# Shaping a nanobody interface on TsaE

The chain of TsaE ends in a serine, which lies beside a patch of leucines and a strand from the opposite end of the sequence. This was the site addressed by a nanobody designed against the target, the tRNA threonylcarbamoyladenosine biosynthesis protein TsaE from candidate phyla bacteria. All structures and binding effects here were computed rather than measured, and they may be mistaken.

Target sequence: MSTDKTLQLSSASFEETEKLGEAIGRQLKGGEVIELTSDLGGGKTTFVRGLARGMGSSDKVASPTFTVSKQYTAGDLRLVHYDFYRLHDPGLLQYELAEFIDDSKIITVVEWADIVHDVLPANRFTLSIKSTGDTSRQITAHVPTSLAYLLSEVS

Starting nanobody: DVQLVESGGGLVNPGGSLRLSCAASGRTVSDLNMGWFRQAPGKEREFVVAILKSGLTQDAVSLEGRFTISRDNAKNTVYLQINSLRPEDTAVYYCASGDKSFLDDLQSASTYDYWGQGTLVTVSS

The predicted pose of the binder on its target:
């Protein structure tokens, strides 16, 4: 039925990366799962800051690498951001993650998801960020047709 | 109306580099989505790379990052930098522009309203 797309994007600055996140964030309806991959310091938190702003959150966005997760409120929606970088075993967090993925009012963003990959739905937006300079990034997006609306306002 | 004029094509050796130019008139290039397409002999026109109004760029995954778009707003010109040229890069290269901001559809020629006449790049064997 649907065909996934692979898009390569280049961002020249942190501002462009954040604006990309913001444009996507404005389209979030609840229930979406977003997988982020990159090397350390690749701009994932910058992208999530954009997402939260686009959703309408005024919460301060910070990396969840040491806390494993952070949550941000935007009206009746909630953005839950996991970073499994420091974990070898998700333990009970995999059950929490599975519960959040099924919640229509939660957007779930997952970094370093190897240890929870089996929990993630096939119907998810995947975004890989690779450093190409101090502030520049190559961004590869894998976009199921059902989630193509997330890109409708990127300009 | 937008008018686009490509230049910079020619004969080049394999492994070389080439920069194509697309001079625009009628509208400012930063107000448009701008793209490069190419058409090899006997083949359909294919997407190469595009730049959005915002400055974000999208390139064809199959081209392995060898093609880079940039723009110079002061000269109202868009460039295509082609590196590591191969014989299969031989084609007529077209500059295109459009108003619509559909990142997931920028690779479709139908997204673009205005086209240049093309410039020929020939990579010797």
């Amino acid at each position: 039925m649907s065909t996934d797309k692979t898009l390569q994007l280049s961002s020249a600055s942190f501002e462009e990366t954040e604006k990309l996140g913001e444009a996507i964030g404005r389209q979030l309806k609840g229930g979406e799962v977003i997988e982020l991959t990159s090397d350390l310091g690749g701009g994932k938190t910058t992208f999530v800051r954009g997402l939260a702003r686009g959703m309408g959150s005024s919460d301060k966005v910070a990396s969840p690498t040491f806390t494993v997760s952070k949550q941000y409120t935007a009206g009746d929606l909630r953005l839950v951001h996991y970073d499994f970088y420091r974990l070898h075993d998700p333990g009970l967090l995999q059950y929490e993650l599975a519960e959040f993925i099924d919640d229509s009012k939660i957007i779930t963003v997952v970094e370093w998801a190897d240890i929870v990959h089996d929990v993630l739905p096939a119907n998810r937006f995947t975004l890989s960020i690779k450093s190409t300079g101090d502030t520049s990034r190559q961004i590869t997006a894998h976009v199921p047709t059902s989630l193509a609306y997330l890109l409708s306002e990127v300009s | 109306d937008v008018q686009l004029v490509e230049s910079g094509g020619g004969l080049v050796n394999p492994g070389g580099s080439l920069r194509l130019s697309c001079a625009a008139s009628g509208r400012t290039v930063s107000d448009l989505n701008m793209g490069w397409f190419r058409q090899a002999p006997g083949k359909e026109r294919e997407f190469v790379v595009a730049i959005l109004k915002s400055g974000l760029t999208q390139d064809a995954v199959s081209l392995e990052g060898r093609f880079t778009i940039s723009r110079d707003n002061a000269k109202n010109t868009v460039y295509l930098q082609i590196n590591s040229l191969r014989p299969e890069d031989t084609a007529v290269y077209y500059c295109a522009s459009g108003d619509k901001s559909f990142l997931d559809d920028l690779q479709s020629a139908s997204t673009y309203d205005y086209w240049g006449q093309g410039t020929l790049v020939t990579v010797s064997s």

Residues are numbered sequentially along each chain, not by an antibody scheme. Every change was made in the nanobody, and each mutant was compared with the template, the best design up to that point.

## The CDR2 and CDR3 contacts

The first mutant combined S101L and L103Y in CDR3, and its predicted affinity was far lower. In the template, Ser101 rested against the target's terminal Ser155, while Leu103 lay among the target's Leu7, Leu9, Leu151 and Val154. The mutant could not be placed reliably. A broad ring with a polar hydroxyl may suit that aliphatic patch poorly, although both changes added bulk.

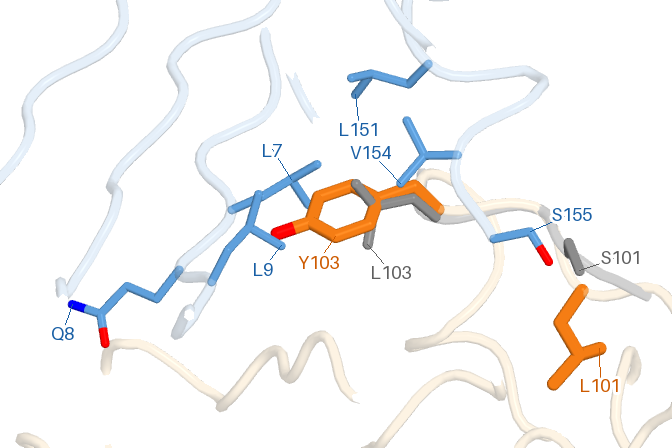
L103Y and S101L, laid onto the template's pose near target Leu7, Leu9, Leu151 and Ser155, with old side chains gray, new ones orange and target residues blue. In every panel, a dashed line is a polar contact in that particular model; some don't hold up in repeat predictions, and the text doesn't count them.

G55R and L56Y in CDR2, with D104E in CDR3, were predicted to be highly deleterious. Gly55 had grazed the target's Ser10 and Glu16, Leu56 had lain against its Ser11 and Leu20, and Asp104 had met its Lys5. No dependable binding mode emerged. Glutamate preserved the negative charge, so crowding by the larger CDR2 residues was one plausible cause.

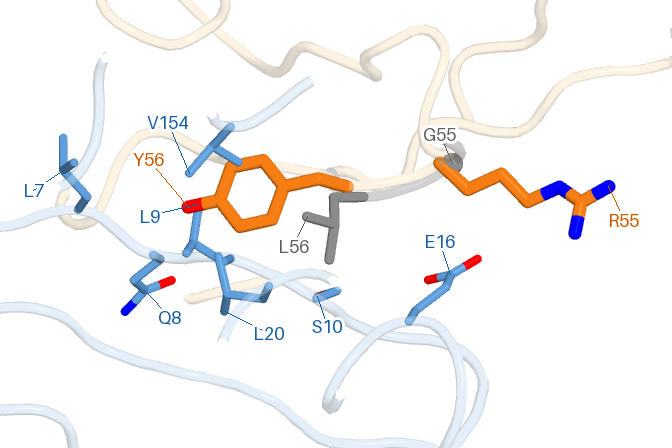
L56Y and G55R superimposed on the template's pose, near target Ser10, Glu16 and Leu20.

With G55P, D59N and S101I, predicted binding was sharply reduced. Asp59 in CDR2 had no persistent contact to lose, and the mutant's own contacts were uncertain. Proline forbids many backbone angles open to glycine, and a branched isoleucine might have crowded the target's Ser155.

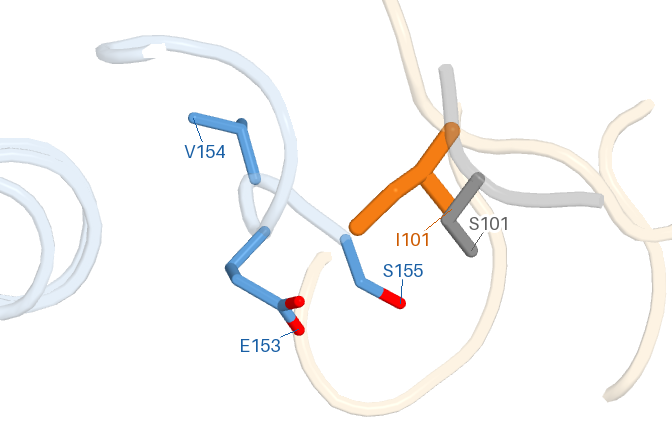
S101I laid onto the template's pose, beside target Glu153, Val154 and Ser155.

A mutant carrying S54G, T57N and D104F was expected to reduce affinity greatly, and its position on the target was unresolved. In CDR2, Ser54 had hydrogen-bonded to the backbone of the target's Ser155, and Thr57 had paired backbone to backbone with its Ser10. Glycine removed the hydroxyl at 54, asparagine favors extended backbones less than threonine does, and phenylalanine offered no charge to the target's Lys5. Any of these could have mattered.

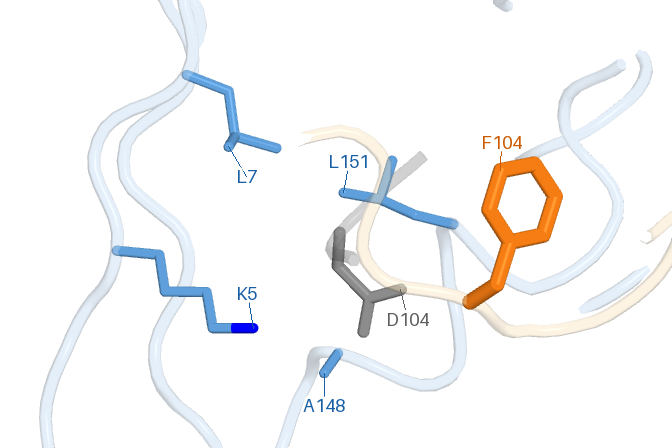
D104F placed on the template's pose, near target Lys5, Leu7 and Leu151.

## Leu56 and its neighbors

Pairing G55R with L56H gave a much lower predicted affinity and no trustworthy complex. Arginine might seem a natural partner for the target's Glu16, but it needs far more room than glycine. Histidine also put a polar ring where leucine had covered the target's Leu20.

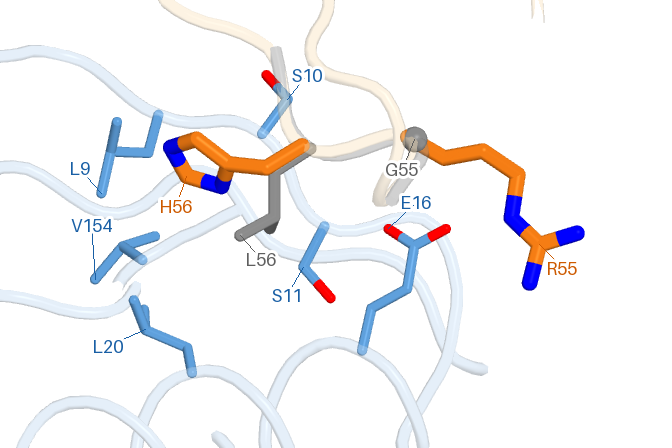
L56H and G55R overlaid on the template's pose, near target Ser11, Glu16 and Leu20.

The CDR2 changes L52I and L56P were predicted to be severely damaging. Leu52 had leaned on the target's Ser155, and Leu56 on its Ser11 and Leu20, but the mutant's contacts could not be established. Isoleucine merely moved a branch point. Proline shortened the reach of position 56 and constrained the backbone next to Thr57, which made it the likelier culprit.

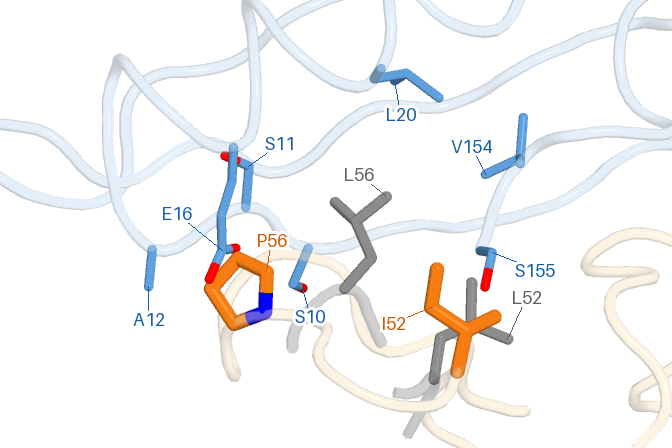
L56P and L52I laid onto the template's pose, near target Ser11, Leu20 and Ser155.

Predicted binding also fell steeply for L56K, T57S and Q107Y, which yielded no convincing arrangement. Gln107 in CDR3 had made no lasting contact, and serine could in principle have kept the backbone bond from position 57 to the target's Ser10. Lysine, however, brought a charge to a position that had faced the target's nonpolar Leu20.

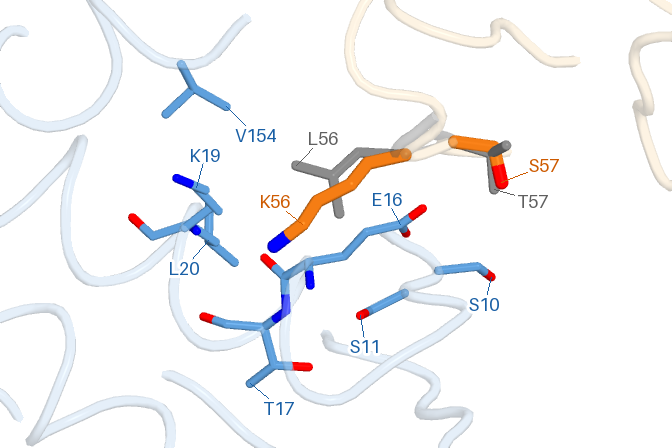
L56K and T57S superimposed on the template's pose, near target Ser10, Glu16, Lys19 and Leu20.

## Around the target's C-terminus

S101G, F102R and L103Y, all in CDR3, were together predicted to be strongly deleterious. Phe102 had only brushed the target's Ser152, and the altered loop found no well-defined position. Tyrosine at 103 had now appeared with both a larger and a smaller residue at 101, which cast suspicion on its fit in the leucine patch without isolating it.

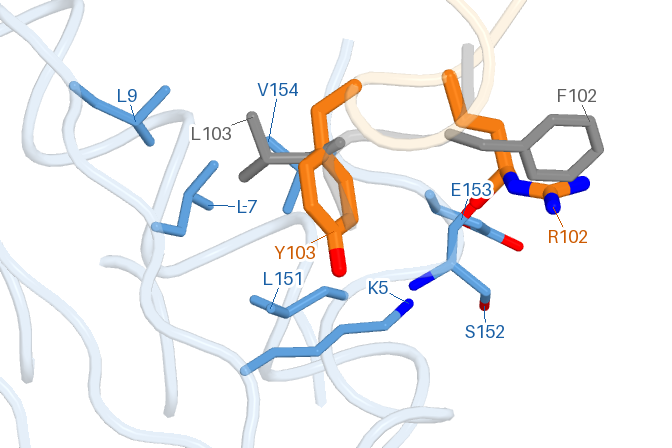
L103Y and F102R, with target Leu7, Leu9, Leu151 and Ser152.

The combination of T28S and S54I was expected to enhance affinity. Position 28, in CDR1, made no sustained contact before or after. Position 54 exchanged its hydrogen bond to the target's Ser155 for nonpolar contact with its Leu20 and Val154. The nanobody also shifted: Leu52 reached the target's Leu9 and Val154, and Leu56 reached Leu9 as Leu103 left it. Covering more hydrophobic surface was a reasonable explanation, though S54I was never tested alone. This mutant became the template.

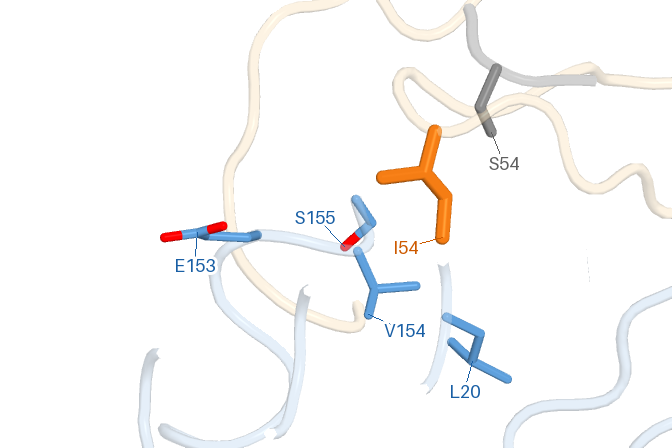
S54I, with target Leu20, Val154 and Ser155.

Predicted affinity was lower with I54M, L56F and L103I. Ile54 had contacted the target's Leu20 and Val154, Leu56 had spanned its Leu9, Ser10, Ser11, Glu16 and Leu20, and Leu103 had touched its Leu7 and Leu151. All the replacements were hydrophobic, yet the mutant's placement was doubtful, suggesting that shape mattered as well as nonpolar character.

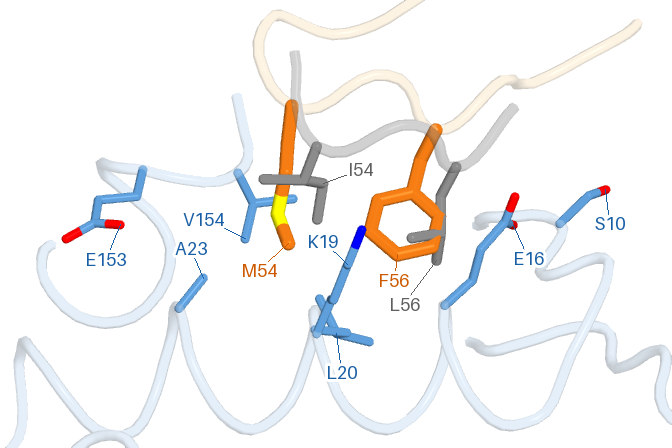
L56F and I54M, with target Glu16, Lys19, Leu20 and Val154.

I54E with S101T was predicted to be very damaging, and no credible complex was obtained. In this template, Ser101 only skimmed the target's Leu151, Ser152 and Ser155. Glutamate placed a charge where isoleucine had met the target's Leu20 and Val154, and stripping water from that charge would probably have been costly.

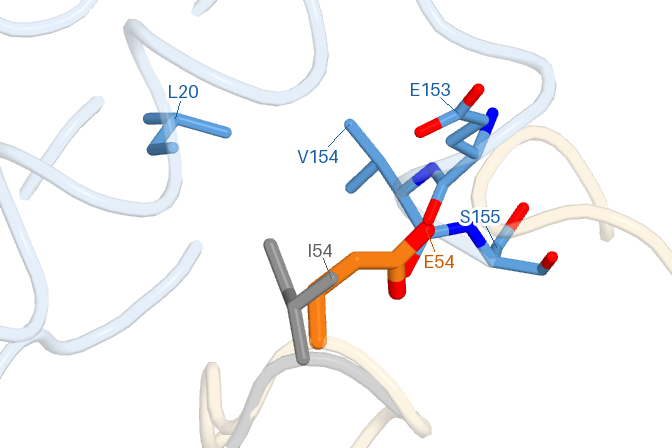
I54E laid onto the template's pose, beside target Leu20, Val154 and Ser155.

## The N-terminal strand and the leucine patch

Predicted binding was improved by Q58L in CDR2 together with F102N in CDR3. Gln58 had hydrogen-bonded to the backbone of the target's Gln8, whereas leucine settled against its Leu7 and Leu9. Asn102, like the phenylalanine before it, made only glancing contact.

The neighboring Asp59 gained a backbone pairing with the target's Gln8 and a hydrogen bond to its Ser10. Leu103 regained the target's Leu9, while Leu52 lost it and Ile54 left the target's Leu20. Side chains alternate along a strand, so leucine may have suited the hydrophobic face and helped the backbones align. Both changes were carried forward.

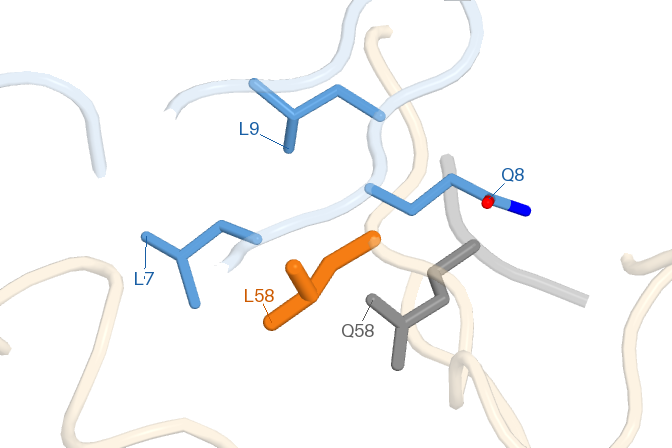
Q58L, with target Leu7, Gln8 and Leu9.

The next mutant, L103D with D104W, had a far lower predicted affinity. Leu103 had nestled among the target's Leu7, Leu9, Leu151 and Val154, with a backbone hydrogen bond to its Ser155. Aspartate merely grazed Leu151 and Ser155. Tryptophan at 104 still lay against the target's Lys5 and Leu7, but the salt bridge to Lys5 was gone. The mutant thus gave up both hydrophobic packing and a charge pair.

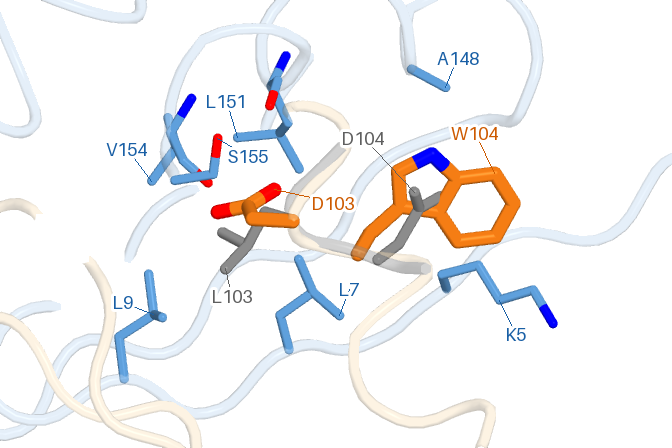
L103D and D104W, with target Lys5, Leu7, Leu9, Leu151 and Val154.

I54V and L103G were expected to reduce affinity drastically, and they left the binding mode undetermined. Ile54, by then resting on the target's Lys19, lost only a methyl group. Position 103 lost its whole side chain, which would presumably have left the leucine patch uncovered.

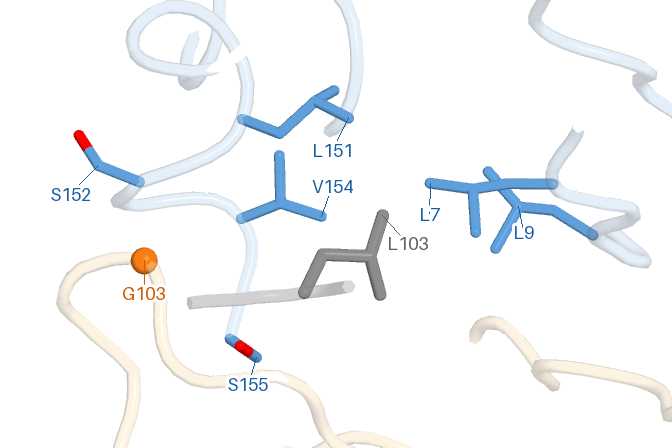
L103G overlaid on the template's pose, near target Leu7, Leu9, Leu151 and Val154.

L56Y combined with D104P was predicted to be deeply deleterious, with no reliable fit to the target. Tyrosine again replaced the leucine that faced the target's Ser11 and Leu20. Proline removed the carboxylate that paired with its Lys5 and may also have distorted CDR3.

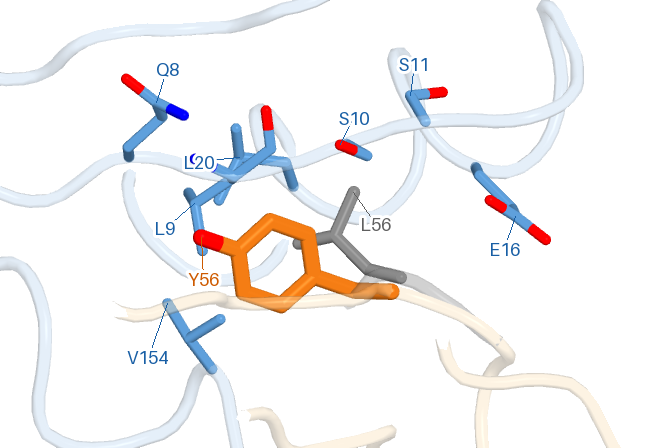
L56Y laid onto the template's pose, near target Ser11, Glu16 and Leu20.

## The flanks of the interface

With L58Q and L106S, predicted binding was reduced. The restored glutamine bonded to the backbone of the target's Gln8 and touched its Leu9, but no longer covered its Leu7. Asp59 lost its bonds to the target's Gln8 and Ser10. In CDR3, position 106 lost contact with the target's Ser155 and Ser101 lost a backbone bond to it, although Lys53 in CDR2 now reached that residue. The partial reversal supported a role for Leu58, but L106S could have contributed.

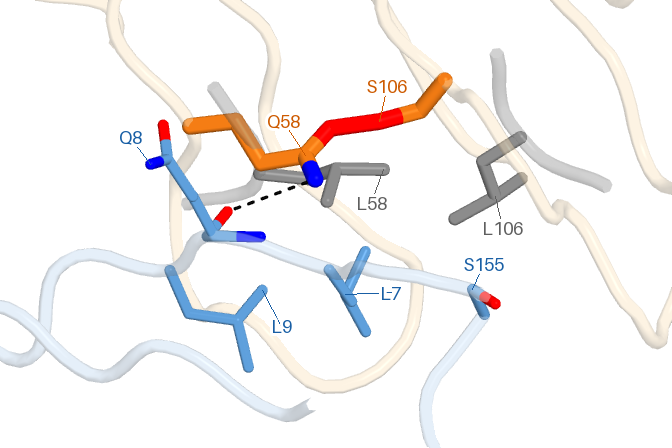
L58Q and L106S, with target Leu7, Gln8, Leu9 and Ser155.

The CDR3 changes D99T, K100R and D105E were predicted to be advantageous. None of these positions held a steady contact before or after, so direct interactions did not explain the result. Nearby, Ser101 gained contact with the target's Glu153 and a backbone pairing with its Val154, and Asn102 paired with the backbone of its Ser152. Leu103 lost its bond to the target's Ser155, and Asp104 left its Leu7. The changes may have reshaped the loop, and all were kept.

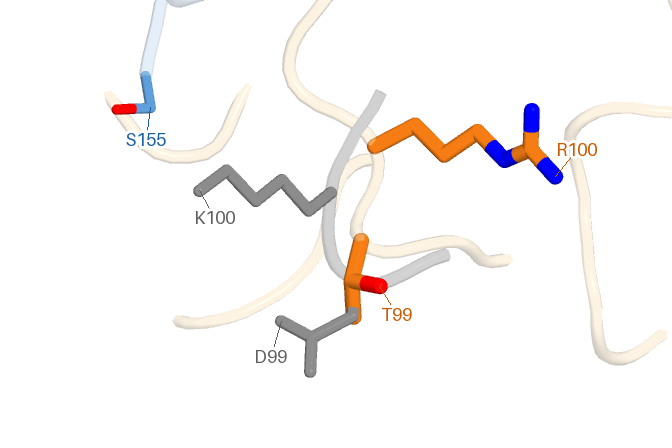
K100R and D99T, with target Ser155.

## What the target favors

That mutant was the best design overall, with a confidently modelled interface and far higher predicted affinity than the start. It carried T28S, S54I, Q58L, D99T, K100R, F102N and D105E.

Final nanobody: DVQLVESGGGLVNPGGSLRLSCAASGRSVSDLNMGWFRQAPGKEREFVVAILKIGLTLDAVSLEGRFTISRDNAKNTVYLQINSLRPEDTAVYYCASGTRSNLDELQSASTYDYWGQGTLVTVSS

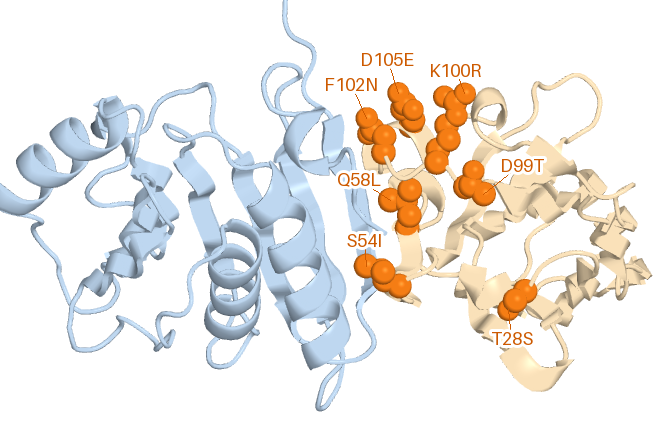
The whole final complex, with the target pale blue, the nanobody pale orange and side chains that differ from the start as orange spheres.

The predictions favored aliphatic side chains on the target's hydrophobic surface. In the nanobody, these were Leu103 against target Leu7, Leu9, Leu151 and Val154; Leu58 against target Leu7 and Leu9; and Leu56 against target Ser11, Glu16 and Leu20. Isoleucine was preferred at 54, though its partners varied and ended as the target's Lys19 and Ser155.

Around this core, the predictions favored backbone pairing with both ends of the target chain. The nanobody's Thr57 and Asp59 paired with target Ser10 and Gln8, while its Ser101, Asn102 and Leu103 paired with target Val154, Ser152 and Leu151. Small polar side chains added hydrogen bonds, from Ser101 to the target's Glu153 and from Asp59 to its Ser10, and Asp104 supplied a negative charge for its Lys5.

The models argued against rings or charges at 56 and 103, shrinking Leu103, a charge at 54, replacing Gly55 or Asp104, and proline in the contacting loops. Because every mutant combined changes, these preferences remain inferences about predicted binding.